# Nanobody variants against a GYD family protein

The starting design is a nanobody (VHH) modelled against a largely helical face of its target, a GYD family protein. Every structure and binding outcome described here is computed, and none is measured.

Target sequence: MLTFILLGRLTSLALEQAREFKERDRRAAKIIKDAGGNLVSLYYTYGQYDFVAIIEAPSQDVMTMILIEIGRFSTVCSETLMAMPPDQLYQIIENFPEHER

Starting design, numbered sequentially along the chain: QVQLVESGGGLVQAGGSLRLSCAASGFTFRNNVDGWYRQAPGKQRELVAAISTNGGALYGDSVKGRFTISRGNAKNTVYLQMNSLSVEDTAVYYCARFGVNYSRLRITILSSYWGQGTQVTVSS

Predicted starting complex, target first:
């Protein structure tokens, strides 16, 4: 399972339909689960983004298909980040050539 | 640009089968997601099936176990095998191709292309 961080913005049309957010979130969670993923957490935020979601998916390809289908609900995903657990990064660094000194 | 042409639609009796084809021509993205969508009269367009660059498939709930998406040997043709058809499957079926870019930290949907649609009608 891979971890992705979704940084999203709501379109003007989506904001006009604010009463539908709960059902849209339920539908999004179902889309993710049906694709073999998991919606780990979702927060509505203030500032540059309107929401942040942490999503697990079995592959980058599956996450891409999730993003396409979720996007059909008048939301705009500004960025989807691939996330790396810290221990994985530490193992990668151990394979770097050591610097002199 | 990318041009998509659907074929294989038509009239079929309930319980029957159809195989839809989508021929893609023109520019090819390095990475593509291909899909079949359908729209019945008075309803919103919905996902039927999608297939990733690596061949992984995703299906809508109402078609799981009955429909299969696949690609041809040359990867320019996308198929939808539809089995155990019912009246509720009556719709216009659209082929779609989504160009995708991967960076080390980002997934980007570049553009989408849609076919003109092919009618599938299931009689009882």

The binder's CDR loops gather along the target helix carrying D61, T64, M65 and I68. CDR2 meets target D61 and M65, while binder V33, F98 and I109 surround target I68. In CDR3, I107 nestles among target F4, Q60, M63, T64, L67 and T80, forming a backbone hydrogen bond with T80. The framework reaches target K30, D34, E69 and R72.

Each trial mutates the working design, the best binder so far, and is compared with it.

## Trial 1: S52N and I109W

S52N with I109W comes out behind in the prediction. Beforehand, binder S52 rests against target D61 and M65, and I109 against target I68. Both replacements are larger and may crowd the helix, but the variant has no reliable pose to confirm this.

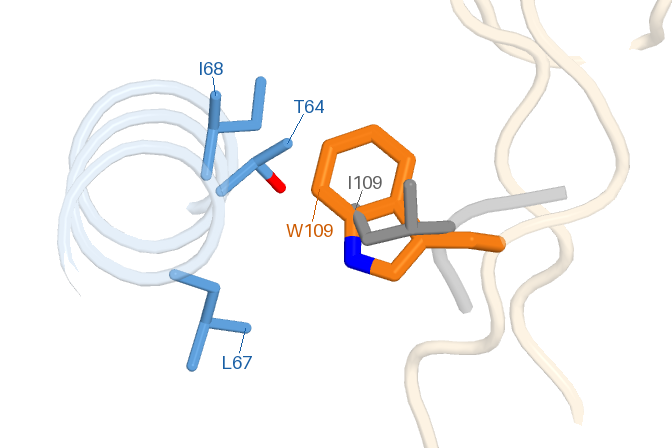
I109W near target T64, L67 and I68, with the old side chain gray, the new one orange and target residues blue. The close-ups each come from a single predicted structure, whose polar contacts are dashed; only those that persist from model to model count as bonds in the text.

## Trial 2: V33G and S52K

Together, V33G and S52K are predicted to impair binding. The variant cannot be placed with confidence. Glycine removes the side chain that covers target M65 and I68, and lysine may be too long for the space beside target D61 despite its complementary charge.

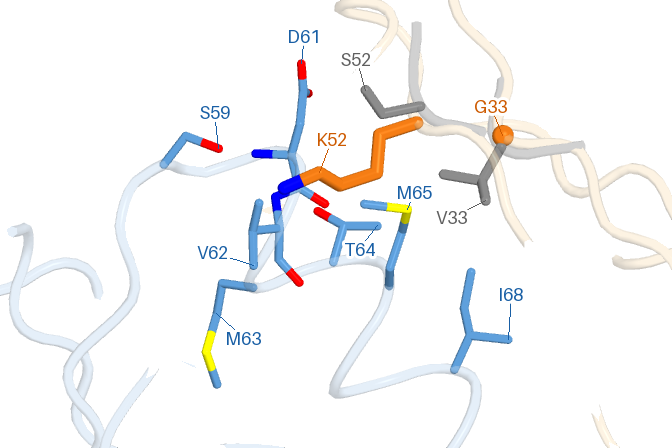
S52K and V33G laid onto the earlier pose, near target D61, M65 and I68.

## Trial 3: F98M and L105M

F98M plus L105M gives a predicted loss. Binder F98 lies against target I68, whereas L105 only grazes the target strand from T80 to M82. Losing the ring seems the likelier cost, though the new contacts are uncertain and the pair does not separate the effects.

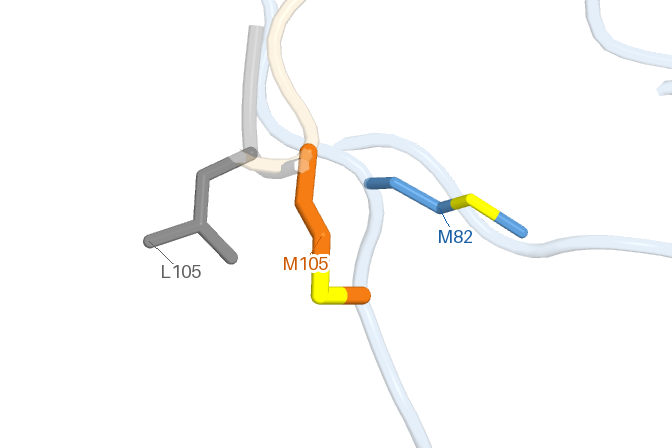
L105M beside target M82.

## Trial 4: N54G and L58M

With N54G and L58M, predicted binding is about unchanged, and neither is kept. Glycine's backbone takes over the hydrogen bond from binder N54 to target D61. Methionine keeps leucine's contact with target M65 but not with A35. Preserving the bond and the M65 packing may be enough.

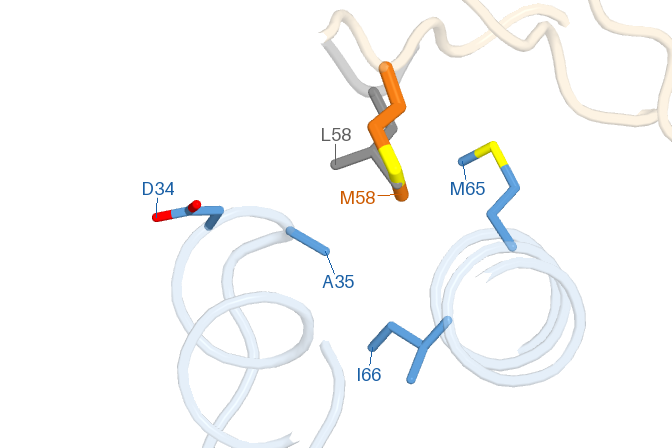
L58M among target D34, A35, M65 and I66.

## Trial 5: G56T

G56T is predicted to improve binding and enters the working design. Glycine hardly reaches target M65, while threonine packs against target D61 and M65 and hydrogen-bonds to D61. Its hydroxyl and methyl groups plausibly suit this meeting of a carboxylate and a nonpolar side chain. Elsewhere, binder W114 gains contact with target R72, and binder Y102 loses its hydrogen bond to target D61.

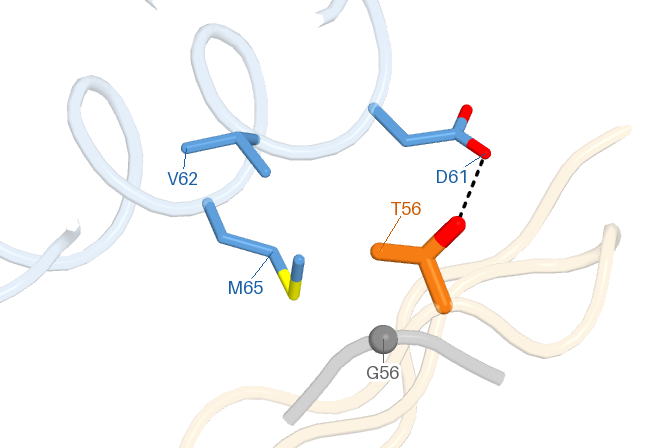
G56T beside target D61, V62 and M65.

## Trial 6: S52K and I107Y

Pairing S52K with I107Y produces a large predicted loss. In the working design, S52 hydrogen-bonds to target D61 and I107 fills a mostly nonpolar site between helix and strand. Either bulkier residue could disrupt that fit, but no dependable pose emerges.

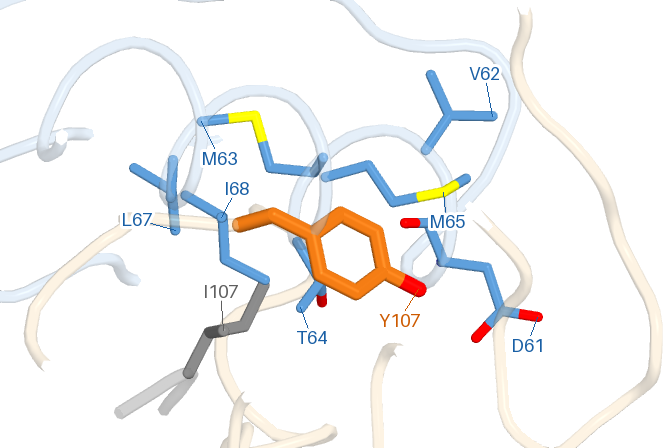
I107Y superimposed on the earlier pose, with target M63, T64 and L67.

## Trial 7: T56A and F98L

The variant carrying T56A and F98L falls far behind in the prediction. Alanine cannot make threonine's side-chain hydrogen bond to target D61, and leucine replaces the flat ring against target I68. Both changes may matter, although the variant's placement is unresolved.

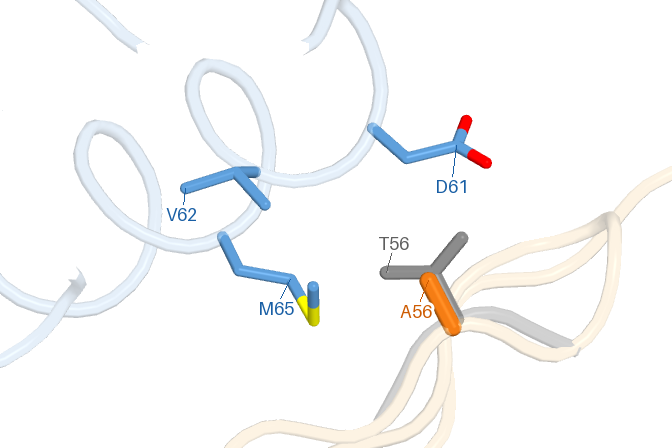
T56A laid onto the earlier pose, beside target D61, V62 and M65.

## Trial 8: F98L and R106L

F98L and R106L together are predicted to impair binding severely. Before mutation, F98 contacts target I68 and R106 lies along target L81. No trustworthy pose shows what the leucines do. F98L also features in the previous large loss, which casts suspicion on it without isolating it.

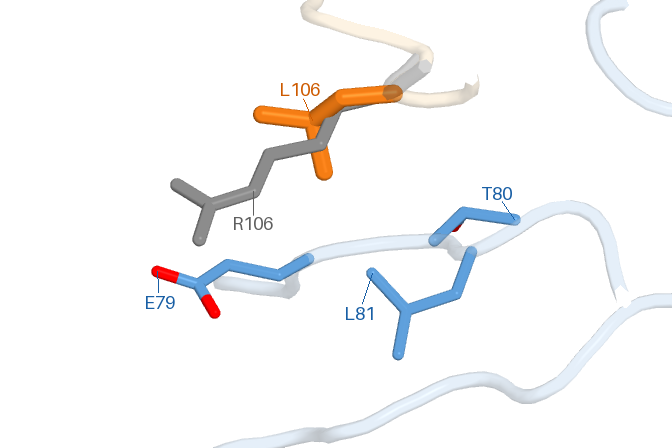
R106L beside target E79, T80 and L81.

## Trial 9: S111P

S111P alone brings a large predicted loss. Binder S111 has no consistent target contact and the variant's pose is uncertain, so contacts do not explain the result. Proline restricts the backbone and removes an amide hydrogen, which may distort CDR3.

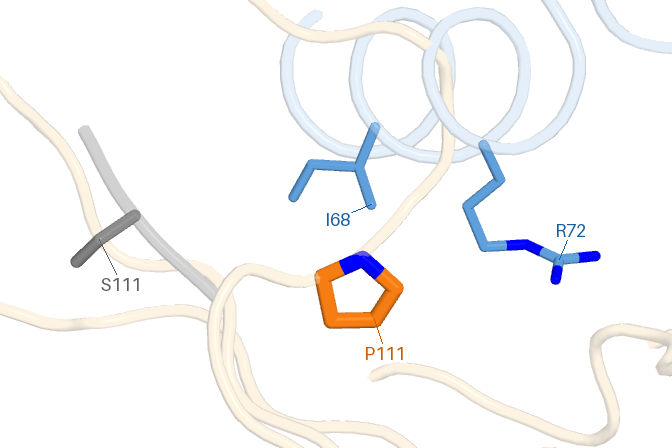
S111P overlaid on the earlier pose, with target I68 and R72.

## Trial 10: R106L and I107W

R106L combined with I107W comes out behind in the prediction. The original residues lie along target L81 and T80, with I107 also reaching target F4, M63 and L67. Tryptophan may overfill that site, though the complex is too uncertain to assign blame.

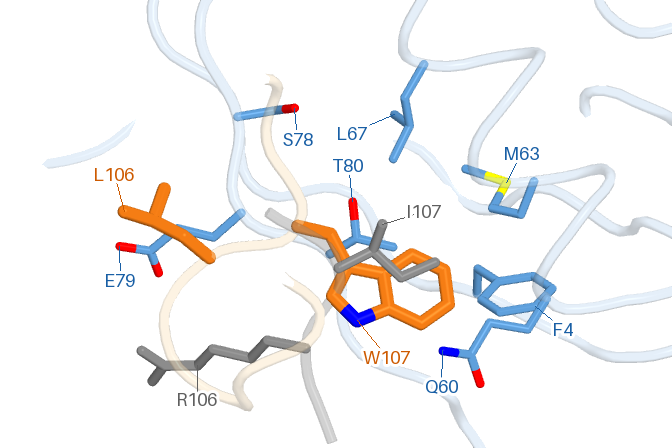
I107W and R106L with target F4, M63, L67, E79 and T80.

## Trial 11: N54S

N54S comes out about level in the prediction and is not carried forward. Serine hydrogen-bonds to target D61 as asparagine does, suggesting that the donor's identity matters little. Binder Y37 gains packing and a hydrogen bond with target E69, to no evident benefit.

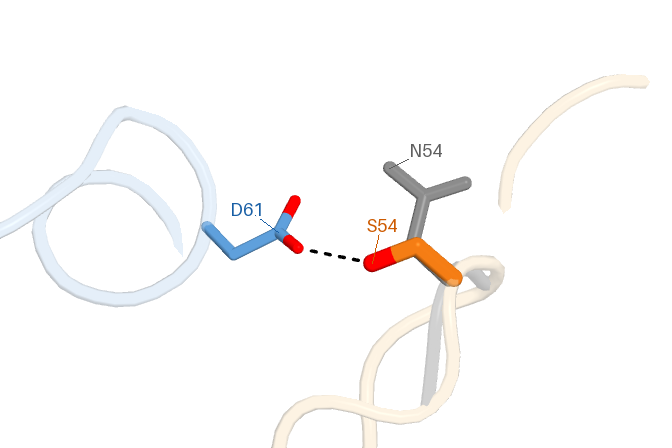
N54S beside target D61.

## Trial 12: S52T and V100I

S52T with V100I makes little difference to predicted binding, so the working design stands. Threonine retains serine's hydrogen bond to target D61 and adds contact with M65, while isoleucine meets target T64 as valine does. Binder Y37 again engages target E69. Both conservative changes appear to fit.

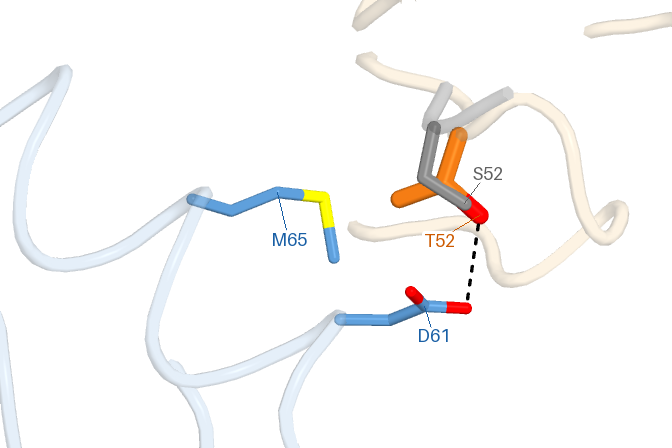
S52T beside target D61 and M65.

## Trial 13: S52T

On its own, S52T is also roughly neutral in the prediction and is set aside. The hydrogen bond to target D61 persists, with added packing on target M65 and a bond from binder Y37 to target E69. Comparison with the previous trial implies that V100I is close to neutral too.

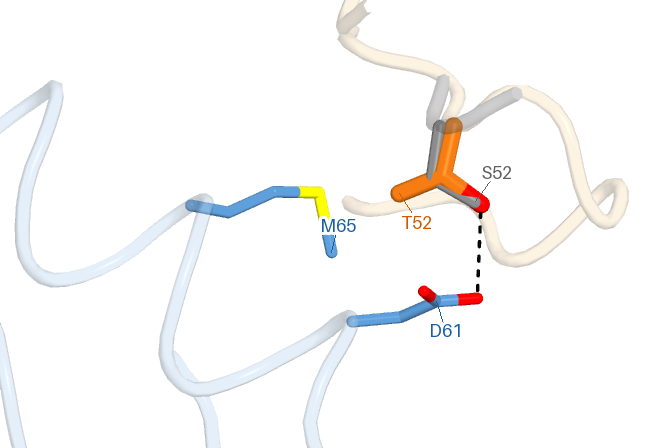
S52T as a single mutation, with target D61 and M65.

## Trial 14: V100I and I107L

A large predicted loss follows from V100I with I107L. Since V100I appears tolerated against target T64, I107L is the likelier cause. Leucine matches isoleucine in size but branches differently, so the site around target F4, M63 and L67 may select for shape. There is no reliable pose to check this against.

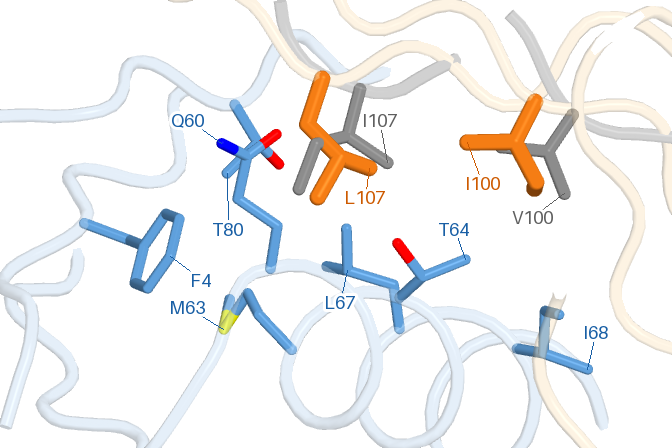
I107L and V100I among target F4, M63, T64, L67 and T80.

## Trial 15: F98M

F98M by itself is predicted to impair binding. Methionine still touches target I68, but binder W114 loses contact with target R72. A rigid aromatic ring probably supports this region better than a flexible chain, consistent with the earlier variants carrying methionine or leucine here.

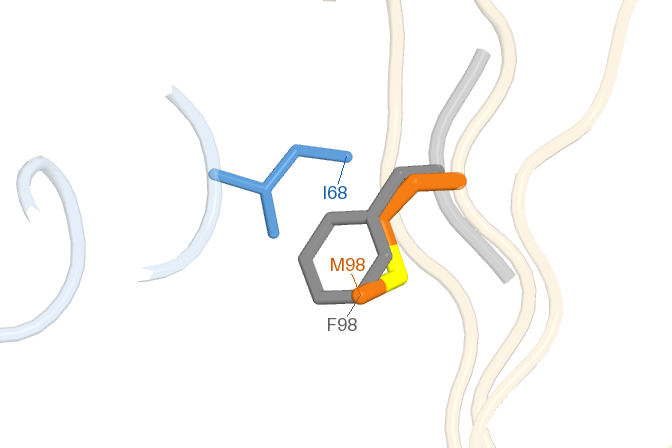
F98M beside target I68.

## Trial 16: F98Y and L105G

F98Y with L105G comes out ahead in the prediction, and both join the working design. Tyrosine preserves the aromatic contact with target I68. Where leucine only brushes the target strand, G105 forms a backbone-to-backbone hydrogen bond with target M82, perhaps because glycine lets the loop bend more freely. Binder Y37 also hydrogen-bonds to target E69. Neither mutation can be credited alone.

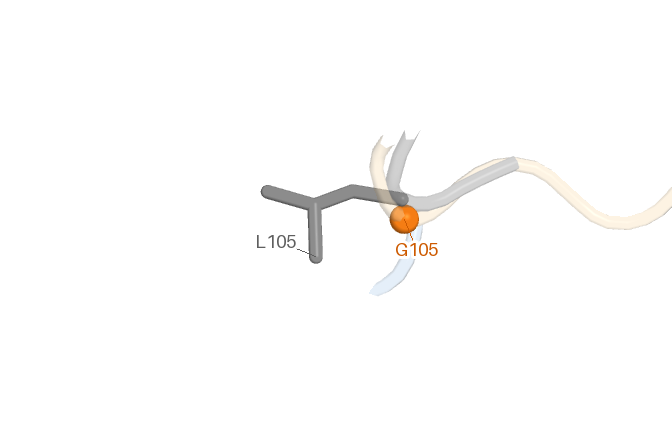
L105G, with no target residue close enough to be drawn.

## Trial 17: N32Y and A57T

N32Y plus A57T yields a predicted gain, and the working design takes both. Binder position 32 has no persistent target contact before or after, and T57 only skims target M65, which alanine does not steadily reach. The bond from binder Y37 to target E69 disappears. These contacts do not explain the gain.

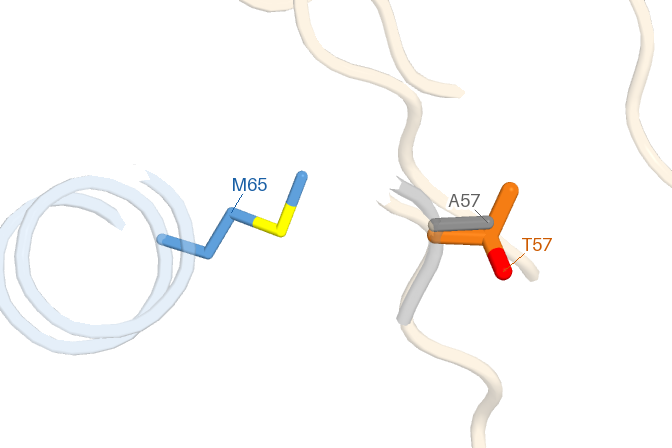
A57T near target M65.

## Trial 18: I51F and S52M

I51F and S52M together come out behind in the prediction. Binder position 51 loses its faint contact with target M65. M52 spreads over target D61, T64 and M65 but gives up serine's hydrogen bond to D61. Binder T56 stops packing on target D61 and M65, and binder V33 loses M65, suggesting that methionine displaces its neighbours. New contacts from binder Y37, L47 and W114 apparently fail to compensate.

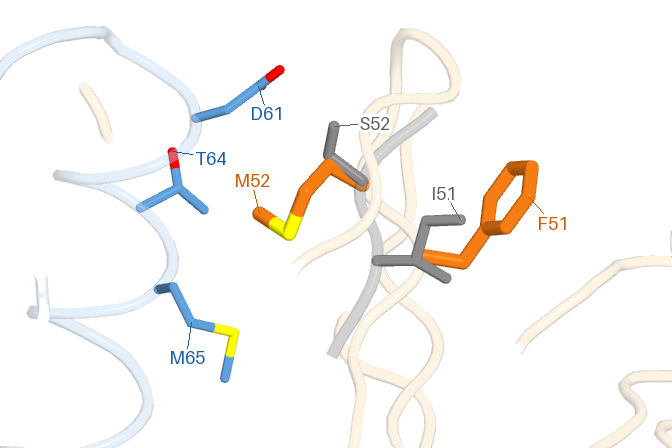
S52M and I51F with target D61, T64 and M65.

## The resulting design

The best design overall carries N32Y, G56T, A57T, F98Y and L105G. It comes out far ahead of the start in the prediction, with moderate confidence in its modelled interface.

Final sequence: QVQLVESGGGLVQAGGSLRLSCAASGFTFRNYVDGWYRQAPGKQRELVAAISTNGTTLYGDSVKGRFTISRGNAKNTVYLQMNSLSVEDTAVYYCARYGVNYSRGRITILSSYWGQGTQVTVSS

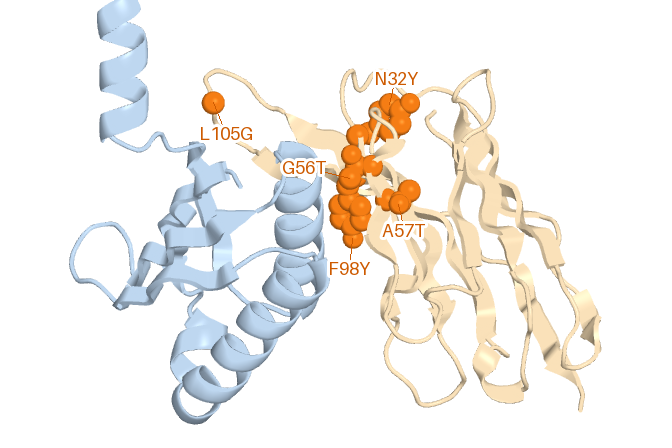
The whole final complex, with the target pale blue, the binder pale orange and side chains that differ from the start as orange spheres.

## What this target wants from a binder

Around target D61 and M65, the predictions favor compact hydrogen-bond donors in CDR2: serine or threonine at binder position 52 and threonine at 56. Position 54 is more permissive, bonding to target D61 as asparagine, serine or glycine.

Against target I68, they favor an aromatic ring at binder position 98, with nonpolar V33 and I109 retained alongside it. Valine or isoleucine at 100 suits target T64. Isoleucine at 107 appears to anchor CDR3 between helix and strand, where the backbones of binder I107 and G105 bond to target T80 and M82. G105 is favored together with Y98, as is Y32 with T57, though their separate contributions are unknown.

The predictions disfavor proline at binder position 111 and methionine or leucine at 98. On the evidence of paired mutations, they also argue against asparagine, lysine or methionine at 52, and against leucine or large aromatic side chains at 107.